# Nanobody substitutions at the interface with a ribbon-helix-helix protein

The target was a ribbon-helix-helix domain-containing protein from Acetobacteraceae.

Target sequence: MCNLLQGRDPADFAQTSRSVRLSGRSTSVRLERVFWDALGEIATAEGVSVPRLIALLHDEAEDWFGDIDNLASLLRAACILYRRRSP

Starting nanobody, numbered sequentially along the chain: EVQLVESGGGLVQPGGSLTLSCAASGFVSNIRGWAWYRQAPGKKRELVAGIFLFEIQDYMDSVKGRFTISRDNAKNSVYLQMNSLRAEDTAVYYCAAVIRFSSDKREKKEYWGQGTLVTVSS

Structure prediction before any mutation:
């Protein structure tokens, strides 16, 4: 069995929701705390707010792939891909 | 009007390398991301690699570890370094960019180059 989660606070994996405005509409985003933390780190590194970062990532994905059905999935992917980028 | 021009294609042996280049001219402000697509005869055009905001990169599975996308914003250019080439990489390669002219989504257009042929053969 995996011991990775032993001793971890279950709240670290709990989902929380935040509102963001996309294309003039309010949209709710529900993510695990670890991903909110990752978005915060990216936002700080890139000099933008977390809501602005989400809007930028959403607009980029929409430009290439069309309407986004699952914004939370996009944002989780972006967090992982950002860490894999080679500056 | 925006034009994308690819170069760097050619004939190469399996295991070889090529670097593709694509340069944009015309109104080139607001290019936020670039992609390389390819199309082999009788197949659908498929995304090979993209480079997006904040240098976020994504690759199709079969090219991960062999291909590298990069860009040079000062030259309005995108590059695809292709290593360890295989016969199945033979295709016409197209660069693409999405350019925003206004906040109206109808004025966001994908722009495509004319393509550059890559042939991997003995």
């Amino acid at each position: 069995m995996c011991n990775l989660l032993q001793g971890r606070d279950p709240a670290d994996f709990a989902q929380t929701s935040r509102s963001v405005r996309l294309s003039g509409r309010s949209t709710s985003v529900r993510l695990e705390r670890v991903f909110w933390d990752a978005l915060g780190e990216i936002a700080t590194a890139e000099g933008v707010s977390v809501p602005r970062l989400i809007a930028l990532l959403h607009d980029e994905a929409e430009d290439w792939f069309g309407d986004i059905d699952n914004l939370a999935s996009l944002l989780r992917a972006a967090c992982i891909l950002y860490r894999r980028r080679s500056p | 009007e925006v034009q994308l021009v690819e170069s760097g294609g050619g004939l190469v042996q399996p295991g070889g390398s090529l670097t593709l280049s694509c340069a944009a001219s015309g109104f080139v402000s607001n290019i936020r991301g670039w992609a390389w697509y390819r199309q082999a005869p009788g197949k659908k055009r498929e995304l090979v690699a993209g480079i997006f905001l904040f240098e976020i990169q994504d690759y199709m599975d079969s090219v991960k570890g062999r291909f590298t996308i990069s860009r040079d914003n000062a030259k309005n250019s995108v590059y695809l370094q292709m290593n360890s080439l295989r016969a199945e990489d033979t295709a016409v390669y197209y660069c693409a960019a999405v350019i925003r002219f206004s906040s109206d989504k109808r004025e966001k257009k994908e722009y495509w180059g004319q393509g550059t042929l890559v042939t991997v053969s003995s």

Every structure and every effect on binding described here was predicted by computation, not measured.

## CDR3 beside target Asp63 and Trp64

The p.Glu110Ile mutant, modelled in complex with the target, was seemingly a much stronger binder than the starting nanobody. Both the old and the new CDR3 side chain only grazed target Asp63. Elsewhere, binder Leu53 gained a backbone hydrogen bond to target Glu60, and binder Arg100 lost its contacts with target Asp59. These shifts hardly explained so large a gain, but removing a negative charge near an acidic surface may have relieved repulsion. This mutant became the baseline, the design on which further substitutions were made.

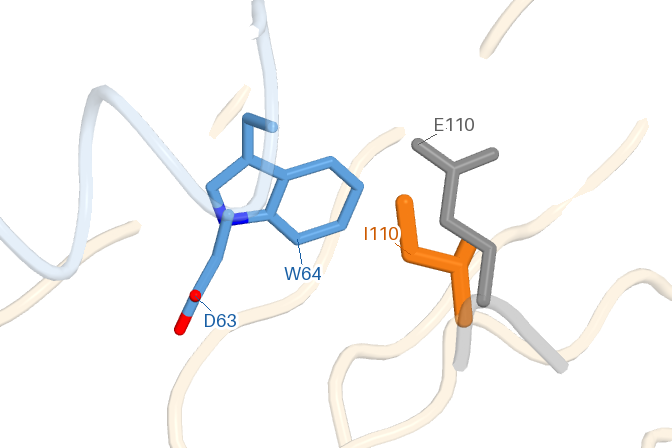
The p.Glu110Ile substitution beside target Asp63 and Trp64, with the old side chain gray, the new one orange and target residues blue. Throughout, dashed lines are the polar contacts of just the one model drawn; only those that persist from model to model count as bonds in the text.

Combining p.Val98Met with p.Lys108Asn yielded a binder predicted to grip the target about as firmly as the baseline. Methionine lay against target Asp63 and Trp64, as valine had, while binder Asn108 kept lysine's contact with that aspartate and added a hydrogen bond. Binder Phe52 and Ile110 also reached target Phe65 and Trp64, respectively. The extra contacts brought no evident benefit, and the baseline stood.

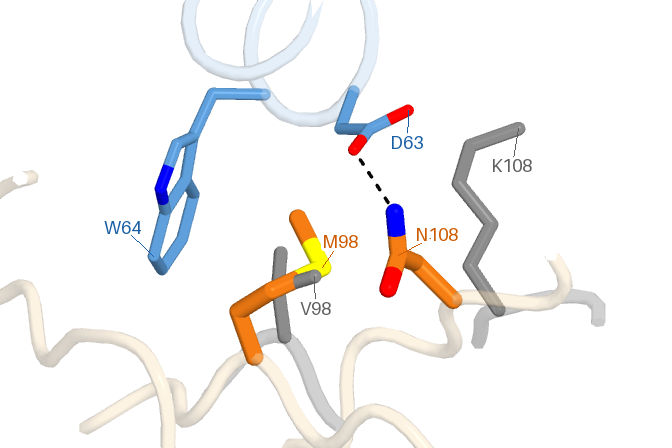
The p.Val98Met and p.Lys108Asn substitutions beside target Asp63 and Trp64.

## The loops around target Leu56 and Glu60

The predicted outcome of p.Leu53Gln with p.Val98Leu for engagement of the target was an improvement. In CDR2, binder Leu53 had rested against target Leu56 and Glu60. Glutamine kept the backbone hydrogen bond to Glu60 and added hydrogen bonds to that residue and to the Leu56 backbone, which a leucine side chain cannot make. In CDR3, Leu98 retained valine's contacts and extended to target Glu60. Binder Phe54 and Ile110 gained packing, while binder Lys108 lost it. Either substitution could have been responsible, and both entered the baseline.

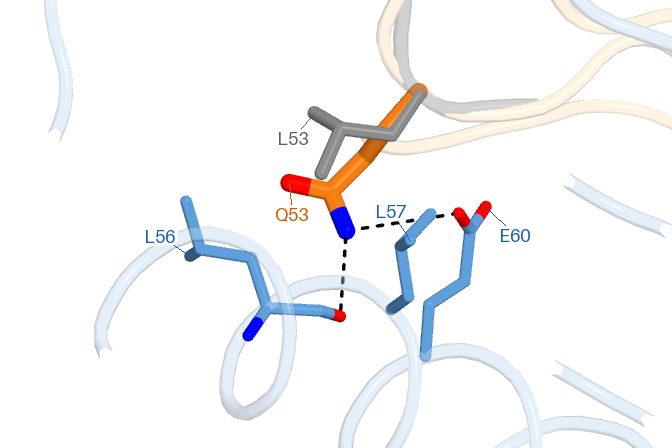
The p.Leu53Gln substitution beside target Leu56, Leu57 and Glu60.

Together, p.Phe52Lys and p.Gln53Leu greatly weakened predicted binding. No reliable complex emerged, so the new contacts could not be read. Binder Phe52 had lain against target Glu60, Trp64 and Phe65, and a flexible, charged lysine is a poor replacement for a ring among aromatic neighbours. Since earlier baselines had tolerated leucine at position 53, losing the ring was the likelier cause. Neither substitution was kept.

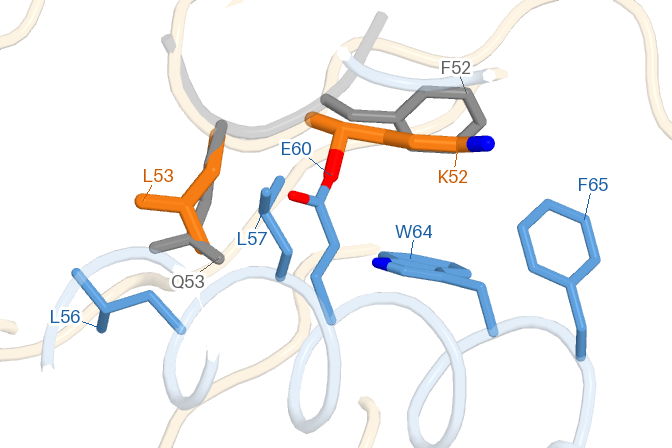
The p.Phe52Lys and p.Gln53Leu substitutions with target Leu56, Glu60, Trp64 and Phe65.

For the mutant carrying p.Gln57Leu and p.Lys105Gly, binding was expected to be weaker than the baseline's. Both positions were peripheral. In CDR2, Gln57 had brushed target Leu81 and Ser86, and leucine brushed only the former. In CDR3, Lys105 had skimmed target Ser23, whereas glycine made no lasting contact. Binder Lys108 even gained a salt bridge to target Asp63, so the contacts did not explain the loss. The pair was dropped.

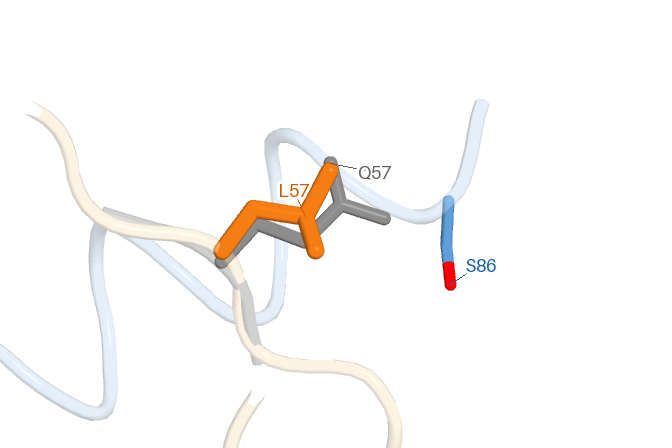
The p.Gln57Leu substitution near target Ser86.

The mutant with p.Phe52Val and p.Gln53Tyr, modelled with the target, appeared to be a far weaker binder. It could not be placed with confidence and was set aside. Valine was probably too short to cover target Trp64 and Phe65 as phenylalanine had, and tyrosine may have been too bulky for glutamine's hydrogen-bonding site. The two effects could not be separated.

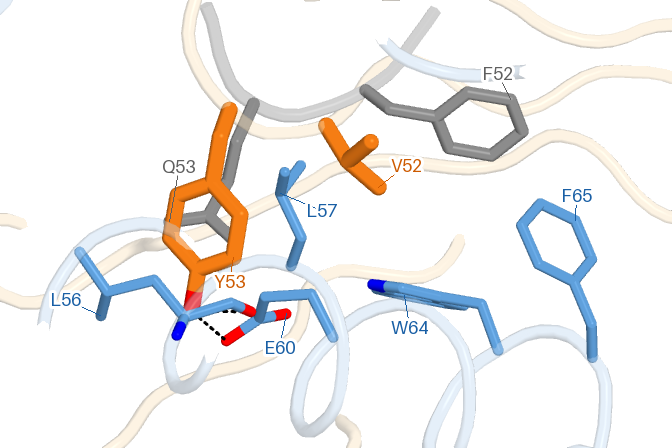
The p.Phe52Val and p.Gln53Tyr substitutions with target Leu56, Glu60, Trp64 and Phe65.

## CDR1 and its neighbours at target Glu60 and Trp64

Pairing p.Gly33Ser with p.Leu98Tyr yielded a binder predicted to hold the target more firmly than the baseline did. In CDR1, Gly33 had scarcely reached target Glu60 and Trp64, whereas serine hydrogen-bonded to both. Binder Tyr98 preserved leucine's packing against target Glu60, Asp63 and Trp64 and added a hydrogen bond to the aspartate. Among other gains, binder Arg100 formed a salt bridge with target Asp59. Hydroxyl groups plausibly suited this mixed acidic and aromatic surface, although neither substitution was tested alone. Both were carried forward.

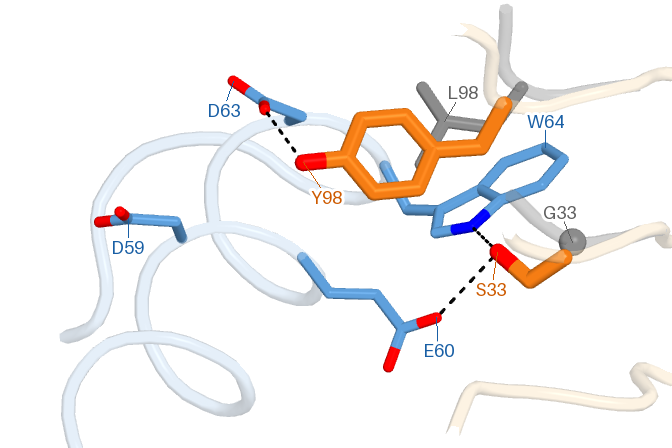
The p.Gly33Ser and p.Leu98Tyr substitutions with target Asp59, Glu60, Asp63 and Trp64.

The computed result of p.Asn30Ser with p.Gln53Leu was a loss of engagement. CDR1 position 30 made no persistent contact with either side chain. Leucine at binder position 53 still touched target Leu56 but gave up the hydrogen bond to its backbone, and binder Phe52 and Phe54 each lost some packing. This suggested that glutamine helped seat CDR2, though an effect of Ser30 could not be excluded. The baseline was retained.

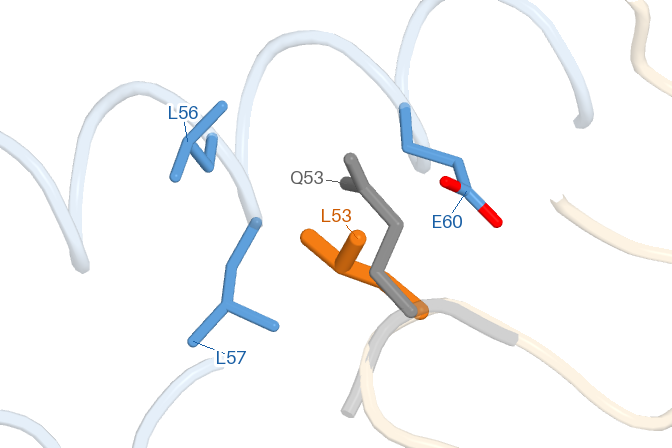
The p.Gln53Leu substitution beside target Leu56, Leu57 and Glu60.

On its own, p.Ser33Lys sharply weakened predicted binding. Serine's hydrogen bonds to target Glu60 and Trp64 gave way to a complex too uncertain to interpret. A positive charge might seem attractive beside a glutamate, but a site that accepted glycine and serine probably lacked room for lysine. Serine stayed.

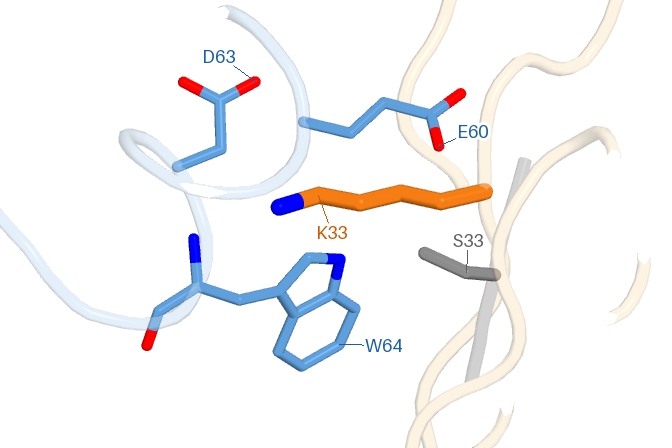
The p.Ser33Lys substitution beside target Glu60, Asp63 and Trp64.

## The surfaces around target Tyr82 and Trp64

For the p.Phe54Val mutant, expected binding was far below the baseline's. The CDR2 phenylalanine had nestled among target Glu46, Leu53, Leu56, Leu57 and Tyr82, a largely hydrophobic pocket. With valine, no dependable binding arrangement was found. Hydrophobicity without the ring's size and reach was apparently insufficient, and the substitution was rejected.

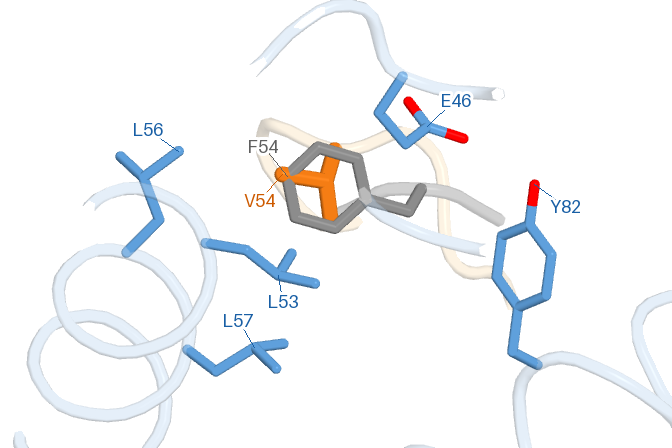
The p.Phe54Val substitution among target Glu46, Leu53, Leu56, Leu57 and Tyr82.

Modelled in the complex, the mutant with p.Ser33Gly and p.Ala35Gly seemed a weaker binder. Binder position 33 lost its hydrogen bonds to target Glu60 and Trp64, while position 35, stripped of its methyl group, now only skimmed that tryptophan. Either loss could have mattered, as could the flexibility that glycines add to CDR1. Neither was kept.

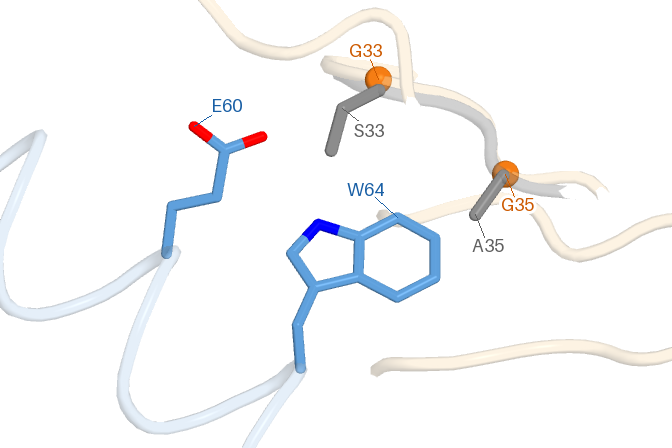
The p.Ser33Gly and p.Ala35Gly substitutions beside target Glu60 and Trp64.

The p.Glu55Leu substitution yielded a binder predicted to grip far less firmly than the baseline. Binder Glu55 had made no stable target contact, yet the mutant could not be reliably positioned, so contacts offered no explanation. The glutamate may have supported the shape of CDR2 next to Phe54, and it was retained.

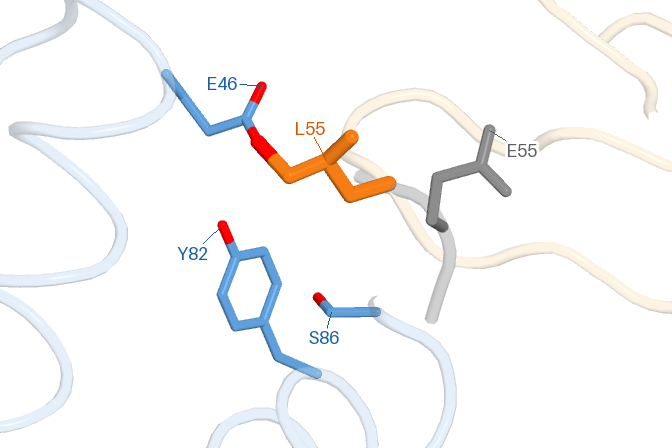
The p.Glu55Leu substitution near target Glu46, Tyr82 and Ser86.

The predicted outcome of p.Phe54Gln for engagement was a large loss. No trustworthy complex replaced the one in which the ring had met the target's leucines and Tyr82. Glutamine reaches farther than valine, but its polar amide was presumably ill suited to this pocket. Together, the two mutants suggested a need for both bulk and hydrophobicity. Phenylalanine stayed.

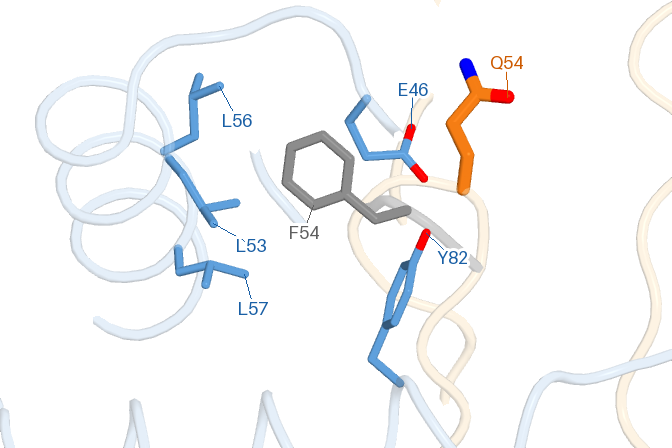
The p.Phe54Gln mutant laid onto the baseline's pose, with target Glu46, Leu53, Leu56, Leu57 and Tyr82.

## Along the target helix from Leu56 to Trp64

In combination, p.Tyr98Gly and p.Ile110Asp severely weakened computed binding. Both CDR3 residues had leaned on target Asp63 and Trp64, and the mutant's placement was uncertain. Glycine removed the ring and its hydrogen-bonding hydroxyl, while aspartate returned a negative charge to the acidic surface. Repulsion would agree with the earlier result at position 110, but the share of each substitution was unknown. Both were discarded.

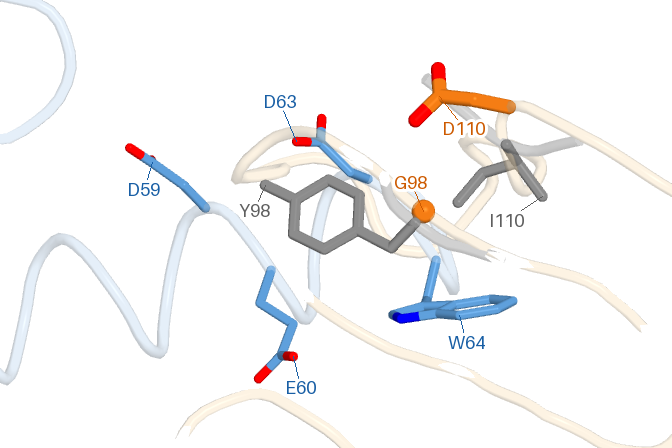
The p.Tyr98Gly and p.Ile110Asp mutant laid onto the baseline's pose, with target Asp59, Glu60, Asp63 and Trp64.

For p.Arg32Leu, binding was expected to be on par with the baseline's. The CDR1 arginine had only glanced off target Leu56 and Glu60, and leucine kept a faint contact with the latter. Some CDR3 contacts disappeared without evident cost, including the salt bridge from binder Arg100 to target Asp59. Position 32 seemed tolerant, but the baseline was left unchanged.

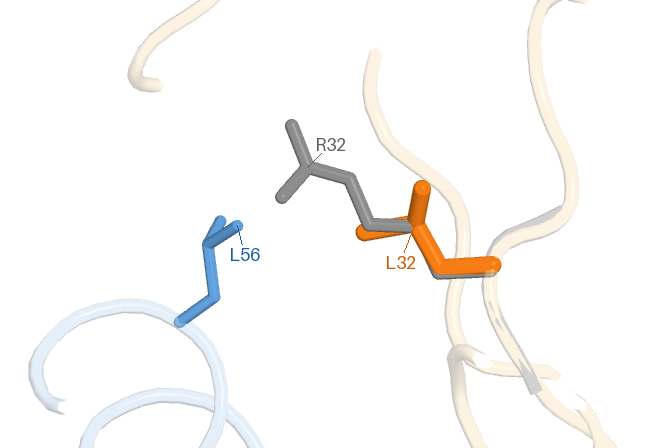
The p.Arg32Leu substitution near target Leu56.

The mutant with p.Phe54Asn and p.Glu55Asn was, as modelled, seemingly a much weaker binder. It gave no credible complex and was not kept. Small, polar asparagine was unlikely to replace the ring among the target's leucines, but both CDR2 positions had been sensitive individually, so neither could take sole blame.

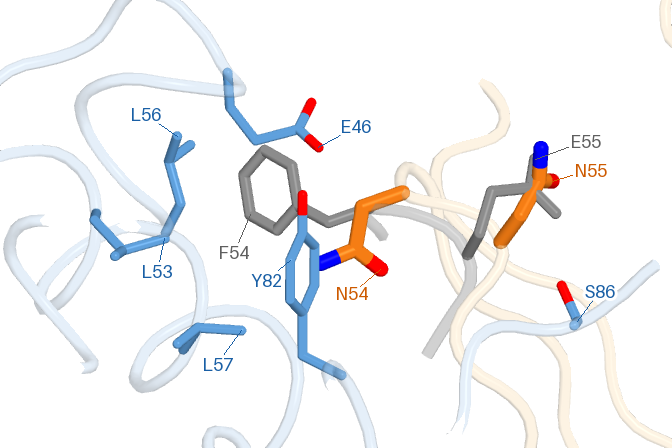
The p.Phe54Asn and p.Glu55Asn mutant laid onto the baseline's pose, with target Glu46, Leu53, Leu56, Leu57, Tyr82 and Ser86.

Combining p.Trp34Ser with p.Arg100His yielded a binder predicted to hold the target less firmly. Binder Arg100 had formed salt bridges with target Asp59 and Asp63, whereas histidine, shorter and mostly uncharged, made no consistent contact. CDR1 position 34 only brushed target Trp64 before and after, although removing a large side chain could have disturbed the nanobody's own packing. Either change may have contributed, and neither was adopted.

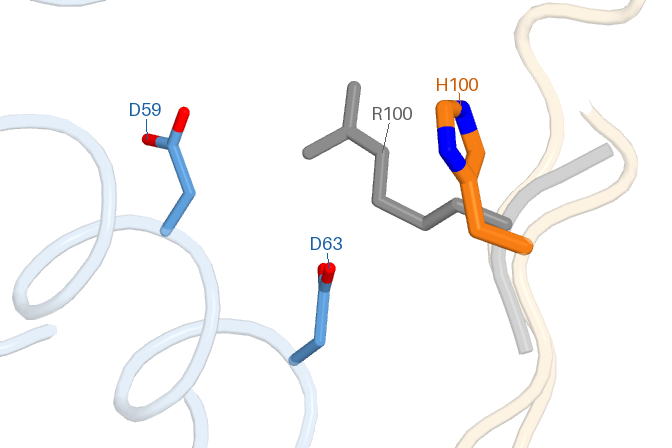
The p.Arg100His substitution beside target Asp59 and Asp63.

## The interface as a whole

The best design carried p.Gly33Ser, p.Leu53Gln, p.Val98Tyr and p.Glu110Ile. Its interface was modelled with confidence, and it was predicted to bind far better than the starting nanobody.

Final sequence: EVQLVESGGGLVQPGGSLTLSCAASGFVSNIRSWAWYRQAPGKKRELVAGIFQFEIQDYMDSVKGRFTISRDNAKNSVYLQMNSLRAEDTAVYYCAAYIRFSSDKREKKIYWGQGTLVTVSS

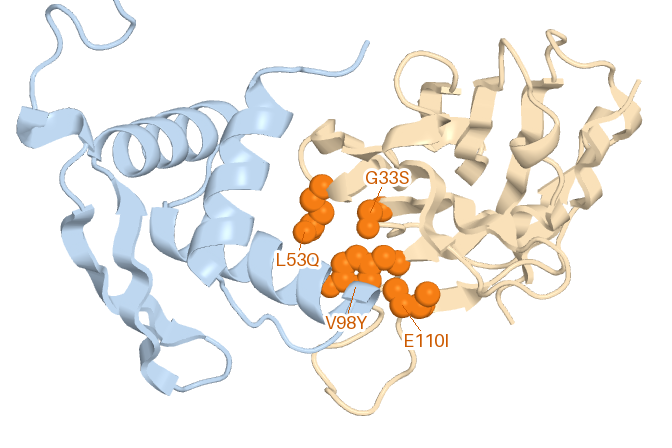
The final complex, with the target pale blue, the binder pale orange and side chains that differ from the start as orange spheres.

The predictions favored a binder with aromatic anchors: Phe54 in the pocket formed by the target's leucines and Tyr82 and, on less direct evidence, Phe52 against target Trp64 and Phe65. Around these, they favored designs with hydrogen-bonding side chains along the acidic helix, namely a small serine at binder position 33, glutamine at 53 and tyrosine at 98. The preferred design also kept Ala35 against the target's tryptophan, Arg100 beside its aspartates and an uncharged isoleucine at 110. The predictions disfavored smaller or polar replacements for the anchors, lysine at 33, an acidic residue at 110 and leucine in place of binder Glu55, even though that glutamate had no lasting contact with the target.